Student: The target is L-2-amino-thiazoline-4-carboxylic acid hydrolase from Pyramidobacter: MRREAAAPFFSMLRGMAAAVAAQLAGGFEEAEVRAMLARADEAFQADIPFIPEVGADNPWLKSLVGVAWLSGVWLQLEKRGWSLPRISLATQKALAAFAQSSLPAEKRSAMGAAMCSPELAEKIAARSRERRFPDDWLVEAVLPREGESFDVGYDVFKCPVVQYLEERGLRRFAAWFCRDDYPLHAAMGVRLERTRTLADGADRCDFRLKLCEEPFTQIME

The starting design is a 67-residue minibinder: MTKSDFFYLEWLHQLVNLYLPEKGQKKVFDGLKDEKKRKETIELLKNTKNDKPKEVVAKLQKIIAKN

Predicted complex (target, then binder):
Amino acid sequence: MRREAAAPFFSMLRGMAAAVAAQLAGGFEEAEVRAMLARADEAFQADIPFIPEVGADNPWLKSLVGVAWLSGVWLQLEKRGWSLPRISLATQKALAAFAQSSLPAEKRSAMGAAMCSPELAEKIAARSRERRFPDDWLVEAVLPREGESFDVGYDVFKCPVVQYLEERGLRRFAAWFCRDDYPLHAAMGVRLERTRTLADGADRCDFRLKLCEEPFTQIME
Amino acid sequence: MTKSDFFYLEWLHQLVNLYLPEKGQKKVFDGLKDEKKRKETIELLKNTKNDKPKEVVAKLQKIIAKN
């Protein structure tokens, strides 16, 4: 990724950092939390060139940038003896709080309704098949069959997040980062069901999305 | 740009992808490179009820088309 393409995300990353700091309060001295986040930001800035190119207008680019930044946070906590499950739980809680404070609930529900649109899913899938960027997601939209209760699905056959983590020697984080999808979807009022992921070695991720009446909180232990 | 502004622009991307053909999408995204249009767009999204998404997109296109 070019550095100028990352700059629009710096306000998002500052918001994520504040949410992470709040989750780490009481477990570390304030100065140590600041030091961890400063080192995570240094690592992110150095890693921008290694972030796969997926297009500046890609609707999922924020997830890729967010994982690249979180990787530095995870390394700082792992270095301090935290297990991957403990780090995942803390960062899921931070992301839930971050997403819930992002917009009013009605606006987050509007985002969720759009995420559950078959028309949007088909547009995302069609864009992915053009292969404008070799490292982009490769996606198929999935419509429910008779008797299936989801609104729309995405089968993901290539994922730049998993690729980035593997190339950076961080593949051990991949399946844990995938758990972040649950609190982020829940904040938009979207129930995510998924039984297989590329991060776990399956041939695809099988996202199935159901729009709920209102936003909720979900943490995957 | 604030954290809130960032997420309003994410909602915009969903609306534009859903309701505009590719040529119209490109025109909107190119227009949002202009800071004044971007700020005006964010204010539109902050003040709009989301039960009328086609009206929101129509108002957005007017902002983008300004000289």

What is the site like?

Tutor: It is mostly helical. The target offers nonpolar surface at P59, F98, L103, M111, A114, M115, L120 and I124, among charged residues such as D57, K62, K107, K123 and R127. All structures and binding outcomes here are computed, not measured.

Student: The first trial mutates the binder's first helix. What is the binding consequence of N17W?

Tutor: The starting design cannot be placed reliably on the target, so N17 has no assignable contacts. Predicted binding is greatly enhanced, and this variant becomes the incumbent, the best design so far and the base for subsequent mutations. W17 lies against target P59, K123, I124 and R127, hydrogen bonds to the D57 backbone, and uses its own backbone to bond to K123. The broad indole probably anchors the helix by covering nonpolar surface while donating a hydrogen bond.

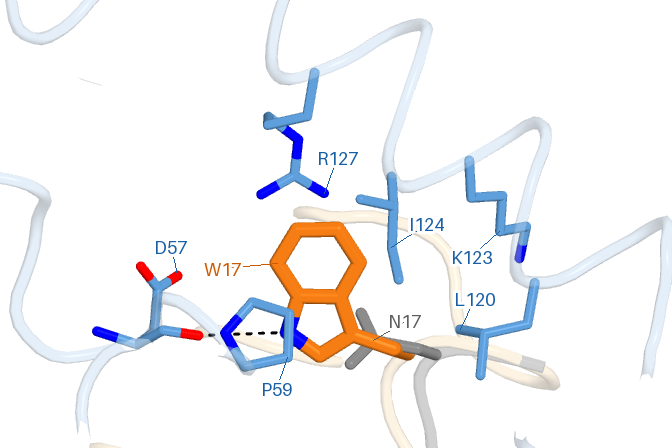
N17W beside target D57, P59, K123, I124 and R127, with the old side chain gray, the new one orange and target residues blue. Only one of the repeated predictions is pictured each time, with dashes for its possible hydrogen bonds; the discussion ignores those that don't recur across predictions.

Student: Give a verdict on W17L: tighter, looser or the same?

Tutor: W17 spans the patch from target P59 to R127. The prediction is far looser, so tryptophan stays. Leucine touches P59 and L120 and keeps the backbone bond to K123, but loses D57, I124 and R127. Hydrophobicity alone seems insufficient without the ring's reach.

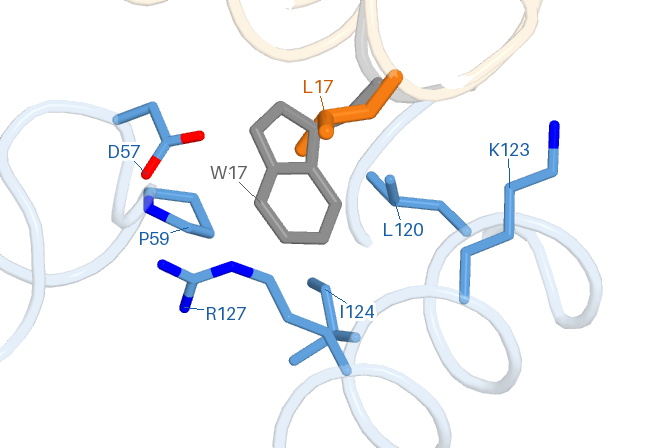
W17L among target D57, P59, L120, I124 and R127.

Student: Is Q14L likely to harm binding?

Tutor: Q14 rests on target M111 and A114 and hydrogen bonds to the M111 backbone. No, the mutation is predicted to help, and it joins the incumbent. Leucine keeps only A114, while binder M1, K3 and S4 gain contacts with target S11, S101 and S102. A nonpolar side chain may suit this methionine-rich surface and let the helix settle better.

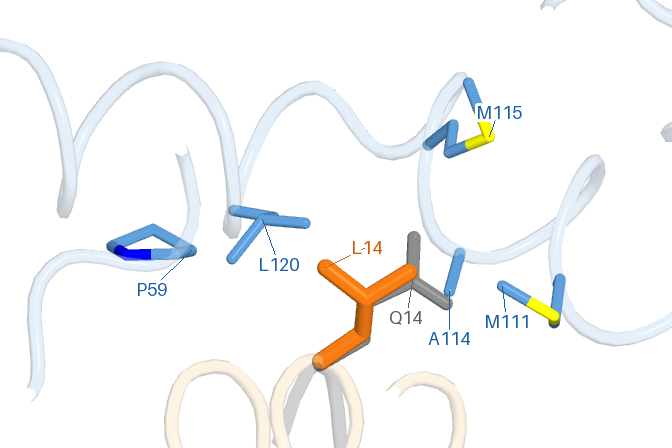
Q14L beside target M111, A114 and M115.

Student: How would you summarise W17Y?

Tutor: W17 covers target P59, K123, I124 and R127 and bonds to D57. Computed binding is reduced, and the incumbent stands. Tyrosine covers much the same patch but lacks the D57 bond, suggesting that the indole's shape and donor position both matter.

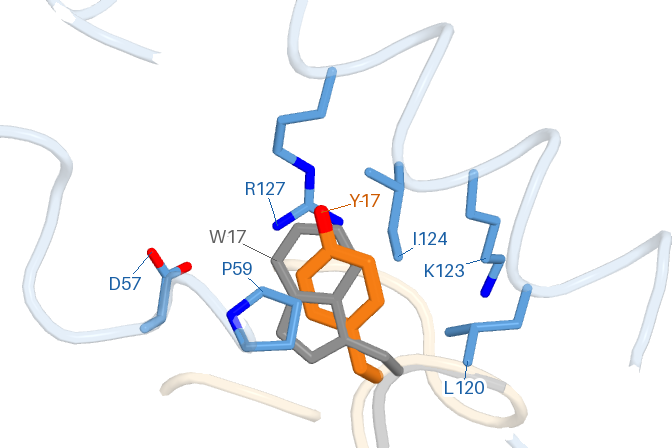
W17Y with target D57, P59, K123 and R127.

Student: Is Y19F tighter, looser or the same?

Tutor: Y19 only grazes target K123. Predicted binding is about the same, so Y19 stays. Phenylalanine is equally peripheral, and the hydroxyl apparently contributes little.

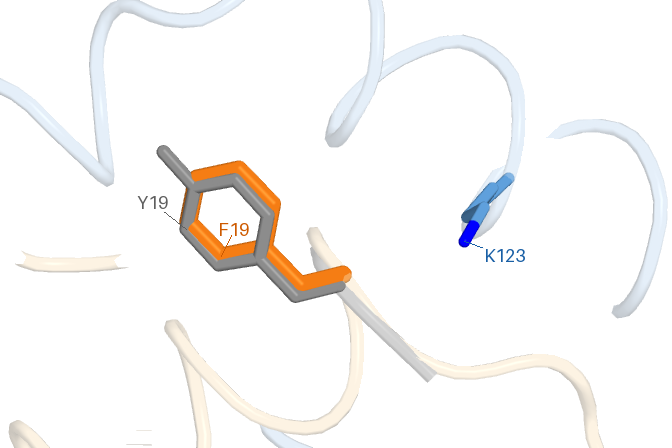
Y19F near target K123.

Student: Would L18I be harmful?

Tutor: L18 contacts target S117, E119 and L120, and its backbone bonds to K123. No, the prediction is beneficial, and I18 is carried forward. It trades E119 for A114, while binder L14 gains target M115 and W17 gains L120. Branching nearer the backbone probably fits this nonpolar surface more snugly.

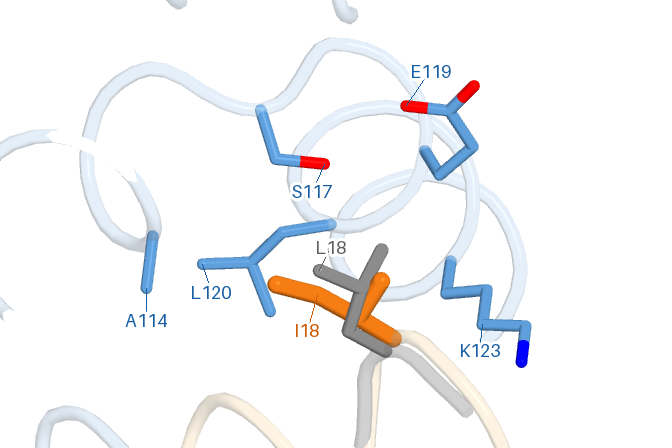
L18I among target A114, S117, E119 and L120.

Student: What does K3R+L14I+E22H do to binding?

Tutor: K3 touches target F98 and S101, L14 meets A114, M115 and L120, and E22, in the second helix, forms salt bridges with R127 and R132. Modelled binding is greatly reduced, so none is kept. R3 still reaches F98 and S101, I14 exchanges M115 for M111, and H22 replaces the salt bridges with hydrogen bonds. Altered packing or lost charge pairing could contribute, but their effects cannot be separated.

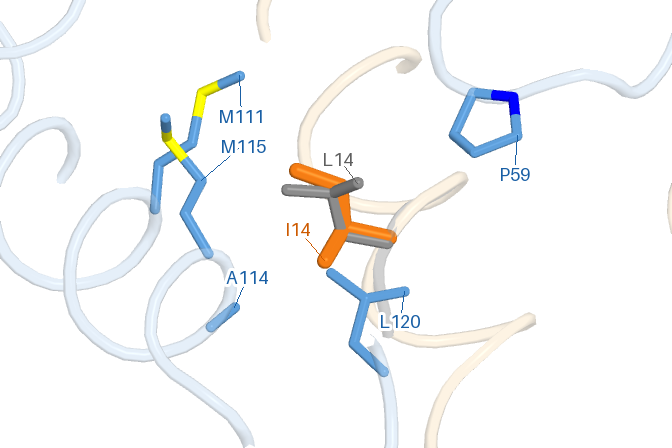
L14I beside target M111, A114, M115 and L120.

Student: What is your verdict on E22Q+Q25W+L45Q?

Tutor: E22 has those salt bridges, Q25 hydrogen bonds to target R127, and the backbone of L45, in the third helix, bonds to K107. Binding is predicted to be far looser, and the incumbent holds. Q22 bonds to target E130, W25 spreads over D57, P59, K123 and R127, and Q45 loses steady contact. Binder H13 also loses its bond to D57. A second tryptophan may crowd the patch W17 occupies, though this trial does not isolate it.

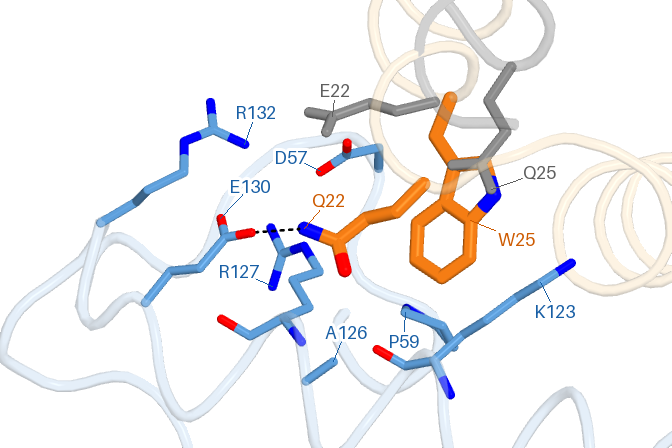
E22Q+Q25W with target D57, P59, R127, E130 and R132.

Student: Is F7W likely to hurt?

Tutor: F7, in the first helix, sits against target F98, S102, L103 and M188. No, it is predicted to be neutral, and F7 remains. Tryptophan adds A99 and M111 to no clear advantage, perhaps because phenylalanine already covers the useful surface.

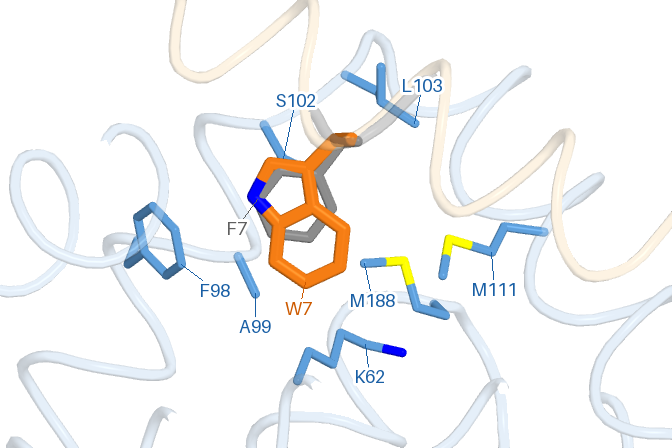
F7W among target F98, A99, L103, M111 and M188.

Student: Summarise the effect of L14F+W17Y+T48S.

Tutor: L14 and W17 cover neighboring patches sharing target L120, and loop residue T48 bonds through its backbone to K107. Expected binding is greatly reduced, and the set is dropped. F14 swaps A114 for M111, Y17 loses D57 and R127, and S48 has no lasting contact. Binder E22 and Q25 also let go of R127. W17Y was unfavorable alone, so it probably explains part of the decline.

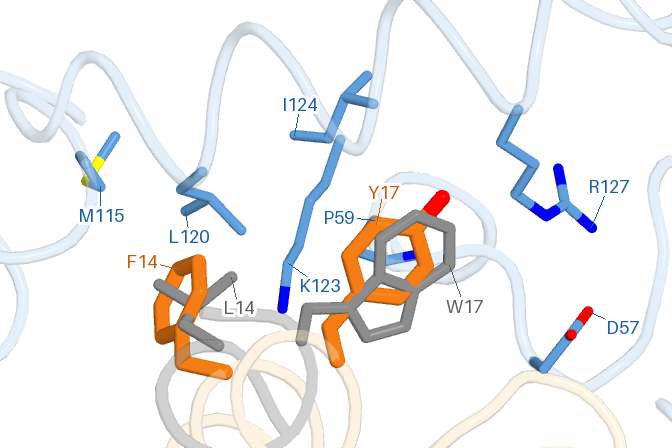
L14F+W17Y beside target D57, P59, M115, L120 and R127.

Student: Tighter, looser or the same for Y19V?

Tutor: Y19 still just brushes target K123. The prediction is about the same, leaving the incumbent unchanged. Valine makes similarly slight contact, so even the ring appears dispensable.

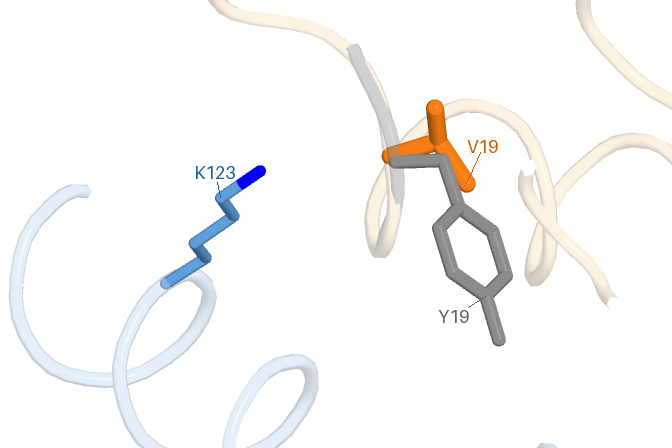
Y19V near target K123.

Student: Is K3D+F7M+E22G likely to be harmful?

Tutor: K3 and F7 both lean on target F98, while E22 pairs with R127 and R132. No, the computed effect is roughly neutral, and the incumbent stays. D3 touches target G15 and F98, M7 meets S102, L103 and M111, and G22 makes no steady contact. Unless the other mutations compensate, the salt bridges are dispensable, which cautions against blaming earlier declines on E22 alone.

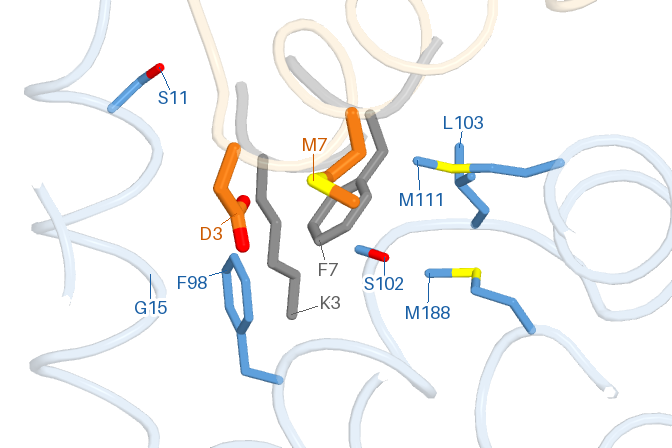
K3D+F7M with target G15, F98, S102, L103 and M111.

Student: What is the consequence of K3H?

Tutor: K3 lies along target F98 and S101, hydrogen bonding to the serine. Predicted binding is essentially unaltered, so histidine is not adopted. It touches G15, F98 and S102 and bonds to S101 and the F98 backbone. The added polar contact may merely repay the cost of displacing water.

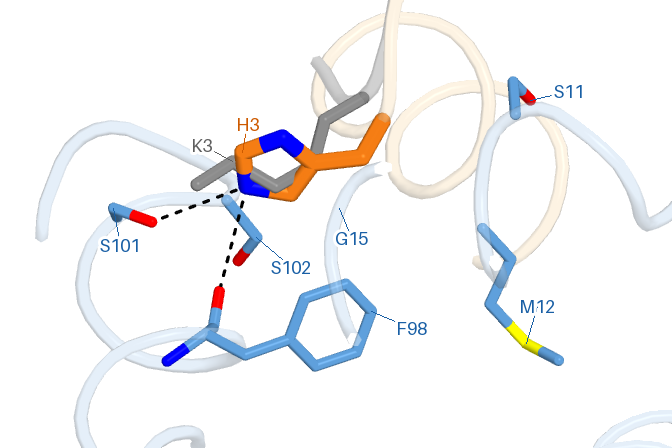
K3H beside target G15, F98, S101 and S102.

Student: Give a verdict on E10Y+W17D+F29E.

Tutor: E10 forms a salt bridge with target K62, W17 fills its patch around P59, and F29, in the second helix, touches D57. The prediction is far looser, and nothing is kept. Y10 contacts P59, K62 and M111, D17 retains only its backbone bond to K123, and E29 disengages. Given the other substitutions at 17, replacing the indole with a small charged group is a likely cause, though the other mutations may add to it.

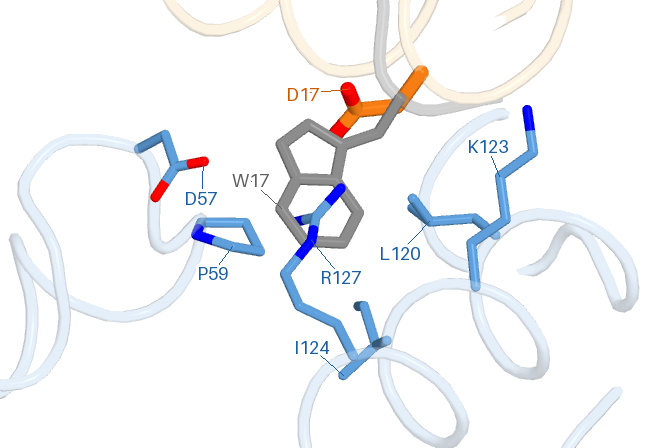
W17D among target D57, P59, L120, K123 and I124.

Student: Would K46R do harm?

Tutor: K46, in the third helix, scarcely reaches target K107. No, it is expected to be neutral, and K46 stays. Arginine is just as marginal, so exchanging positive side chains presumably changes little.

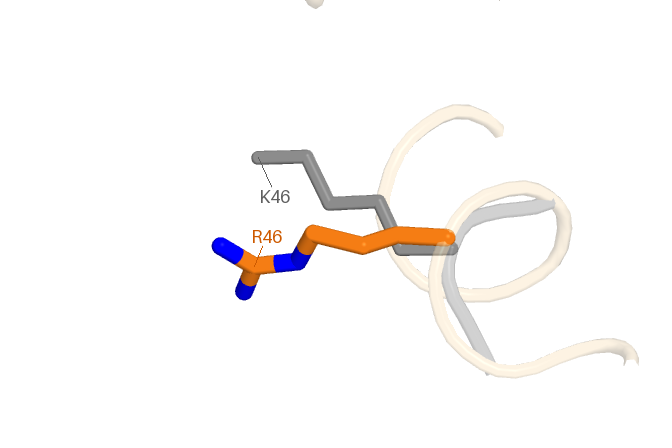
K46R, with no target residue close enough to be drawn.

Student: How does K3Y+N50T+L60V affect binding?

Tutor: K3 contacts target F98 and S101, whereas N50, in a loop, and L60, in the fourth helix, have no steady target partners. Predicted binding is enhanced, and all three join the incumbent. Y3 lies against G15, F98, S101 and S102. T50 hydrogen bonds to E106 and touches E106, K107 and A110, and binder K46 gains a backbone bond to K107. V60 remains off the interface. Aromatic packing and a newly engaged loop are both plausible contributors, but no mutation can take the credit alone.

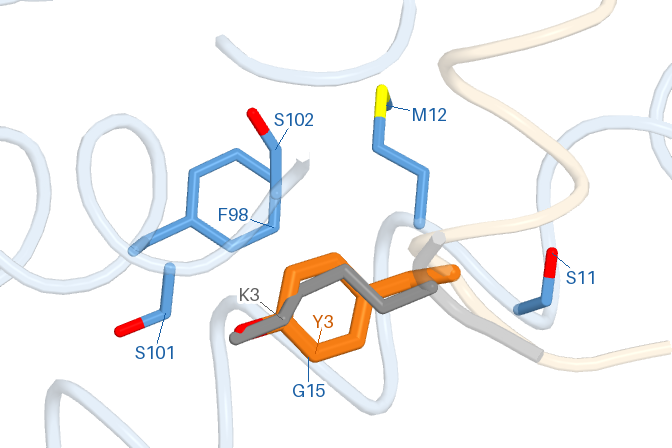
K3Y with target G15, F98, S101 and S102.

Student: Is E10D tighter, looser or the same?

Tutor: E10, in the first helix, pairs with target K62. Modelled binding is about the same, so E10 remains. Aspartate keeps the salt bridge and also touches M111, suggesting that either length of acid can serve.

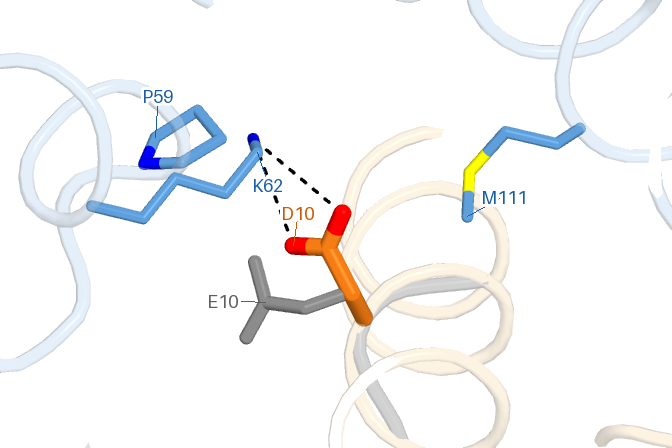
E10D beside target K62 and M111.

Student: Is E10D+L14R+L45Q likely to harm binding?

Tutor: E10 pairs with target K62, L14 now contacts M111, A114, M115 and L120, and the L45 backbone bonds to K107. Yes, it is predicted to be harmful, and the incumbent stands. Those contacts persist, but R14 brings a positive charge near K62, and binder W11 and K46 lose contacts with K107. Since E10D alone was neutral, arginine on a nonpolar patch is the likeliest cause, although L45Q cannot be excluded.

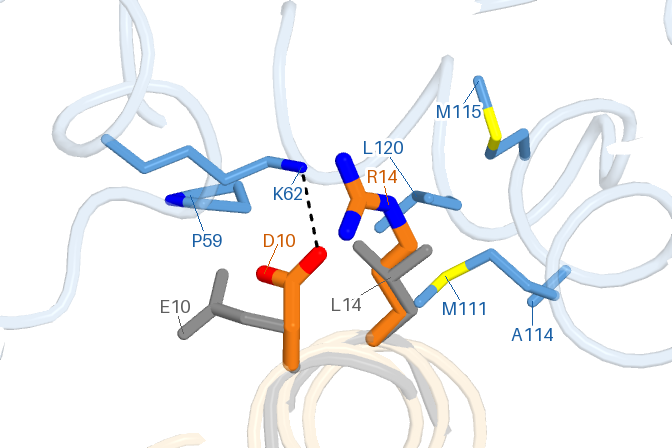
E10D+L14R among target K62, M111, A114, M115 and L120.

Student: Which design is best overall?

Tutor: The one carrying K3Y+Q14L+N17W+L18I+N50T+L60V, which has a confidently modelled interface and is predicted to bind far better than the start: MTYSDFFYLEWLHLLVWIYLPEKGQKKVFDGLKDEKKRKETIELLKNTKTDKPKEVVAKVQKIIAKN

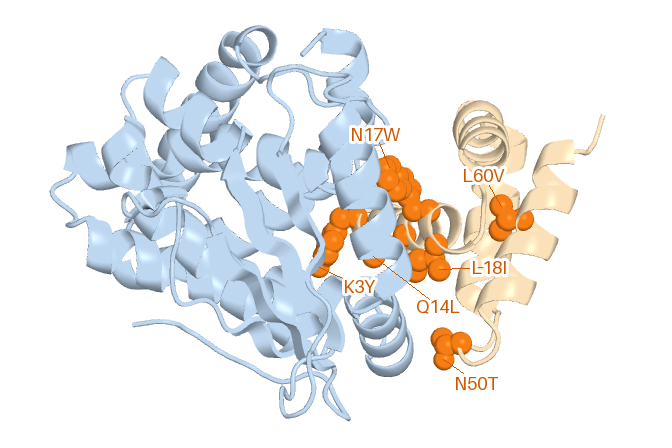
The whole final complex, with the target pale blue, the binder pale orange and side chains that differ from the start as orange spheres.

Student: What does this target want from a binder?

Tutor: The predictions favor a helix with a largely nonpolar face. Binder position 17 matters most clearly: tryptophan covers target P59, L120, K123, I124 and R127 while bonding to D57, and it beats asparagine, leucine and tyrosine. Leucine at 14 and isoleucine at 18 extend that packing around target A114. Position 7 accepts phenylalanine or tryptophan against F98, and position 10 accepts either acid opposite K62. Binder Y3 and T50 are favored as part of a set with V60, while positions 19 and 46 are indifferent to the mutations tried.

The predictions argue against shrinking position 17. Less certainly, because these came in combinations, they discourage arginine, isoleucine or phenylalanine at 14 and tryptophan at 25. They favor a close fit on the central nonpolar surface over simply adding contacts.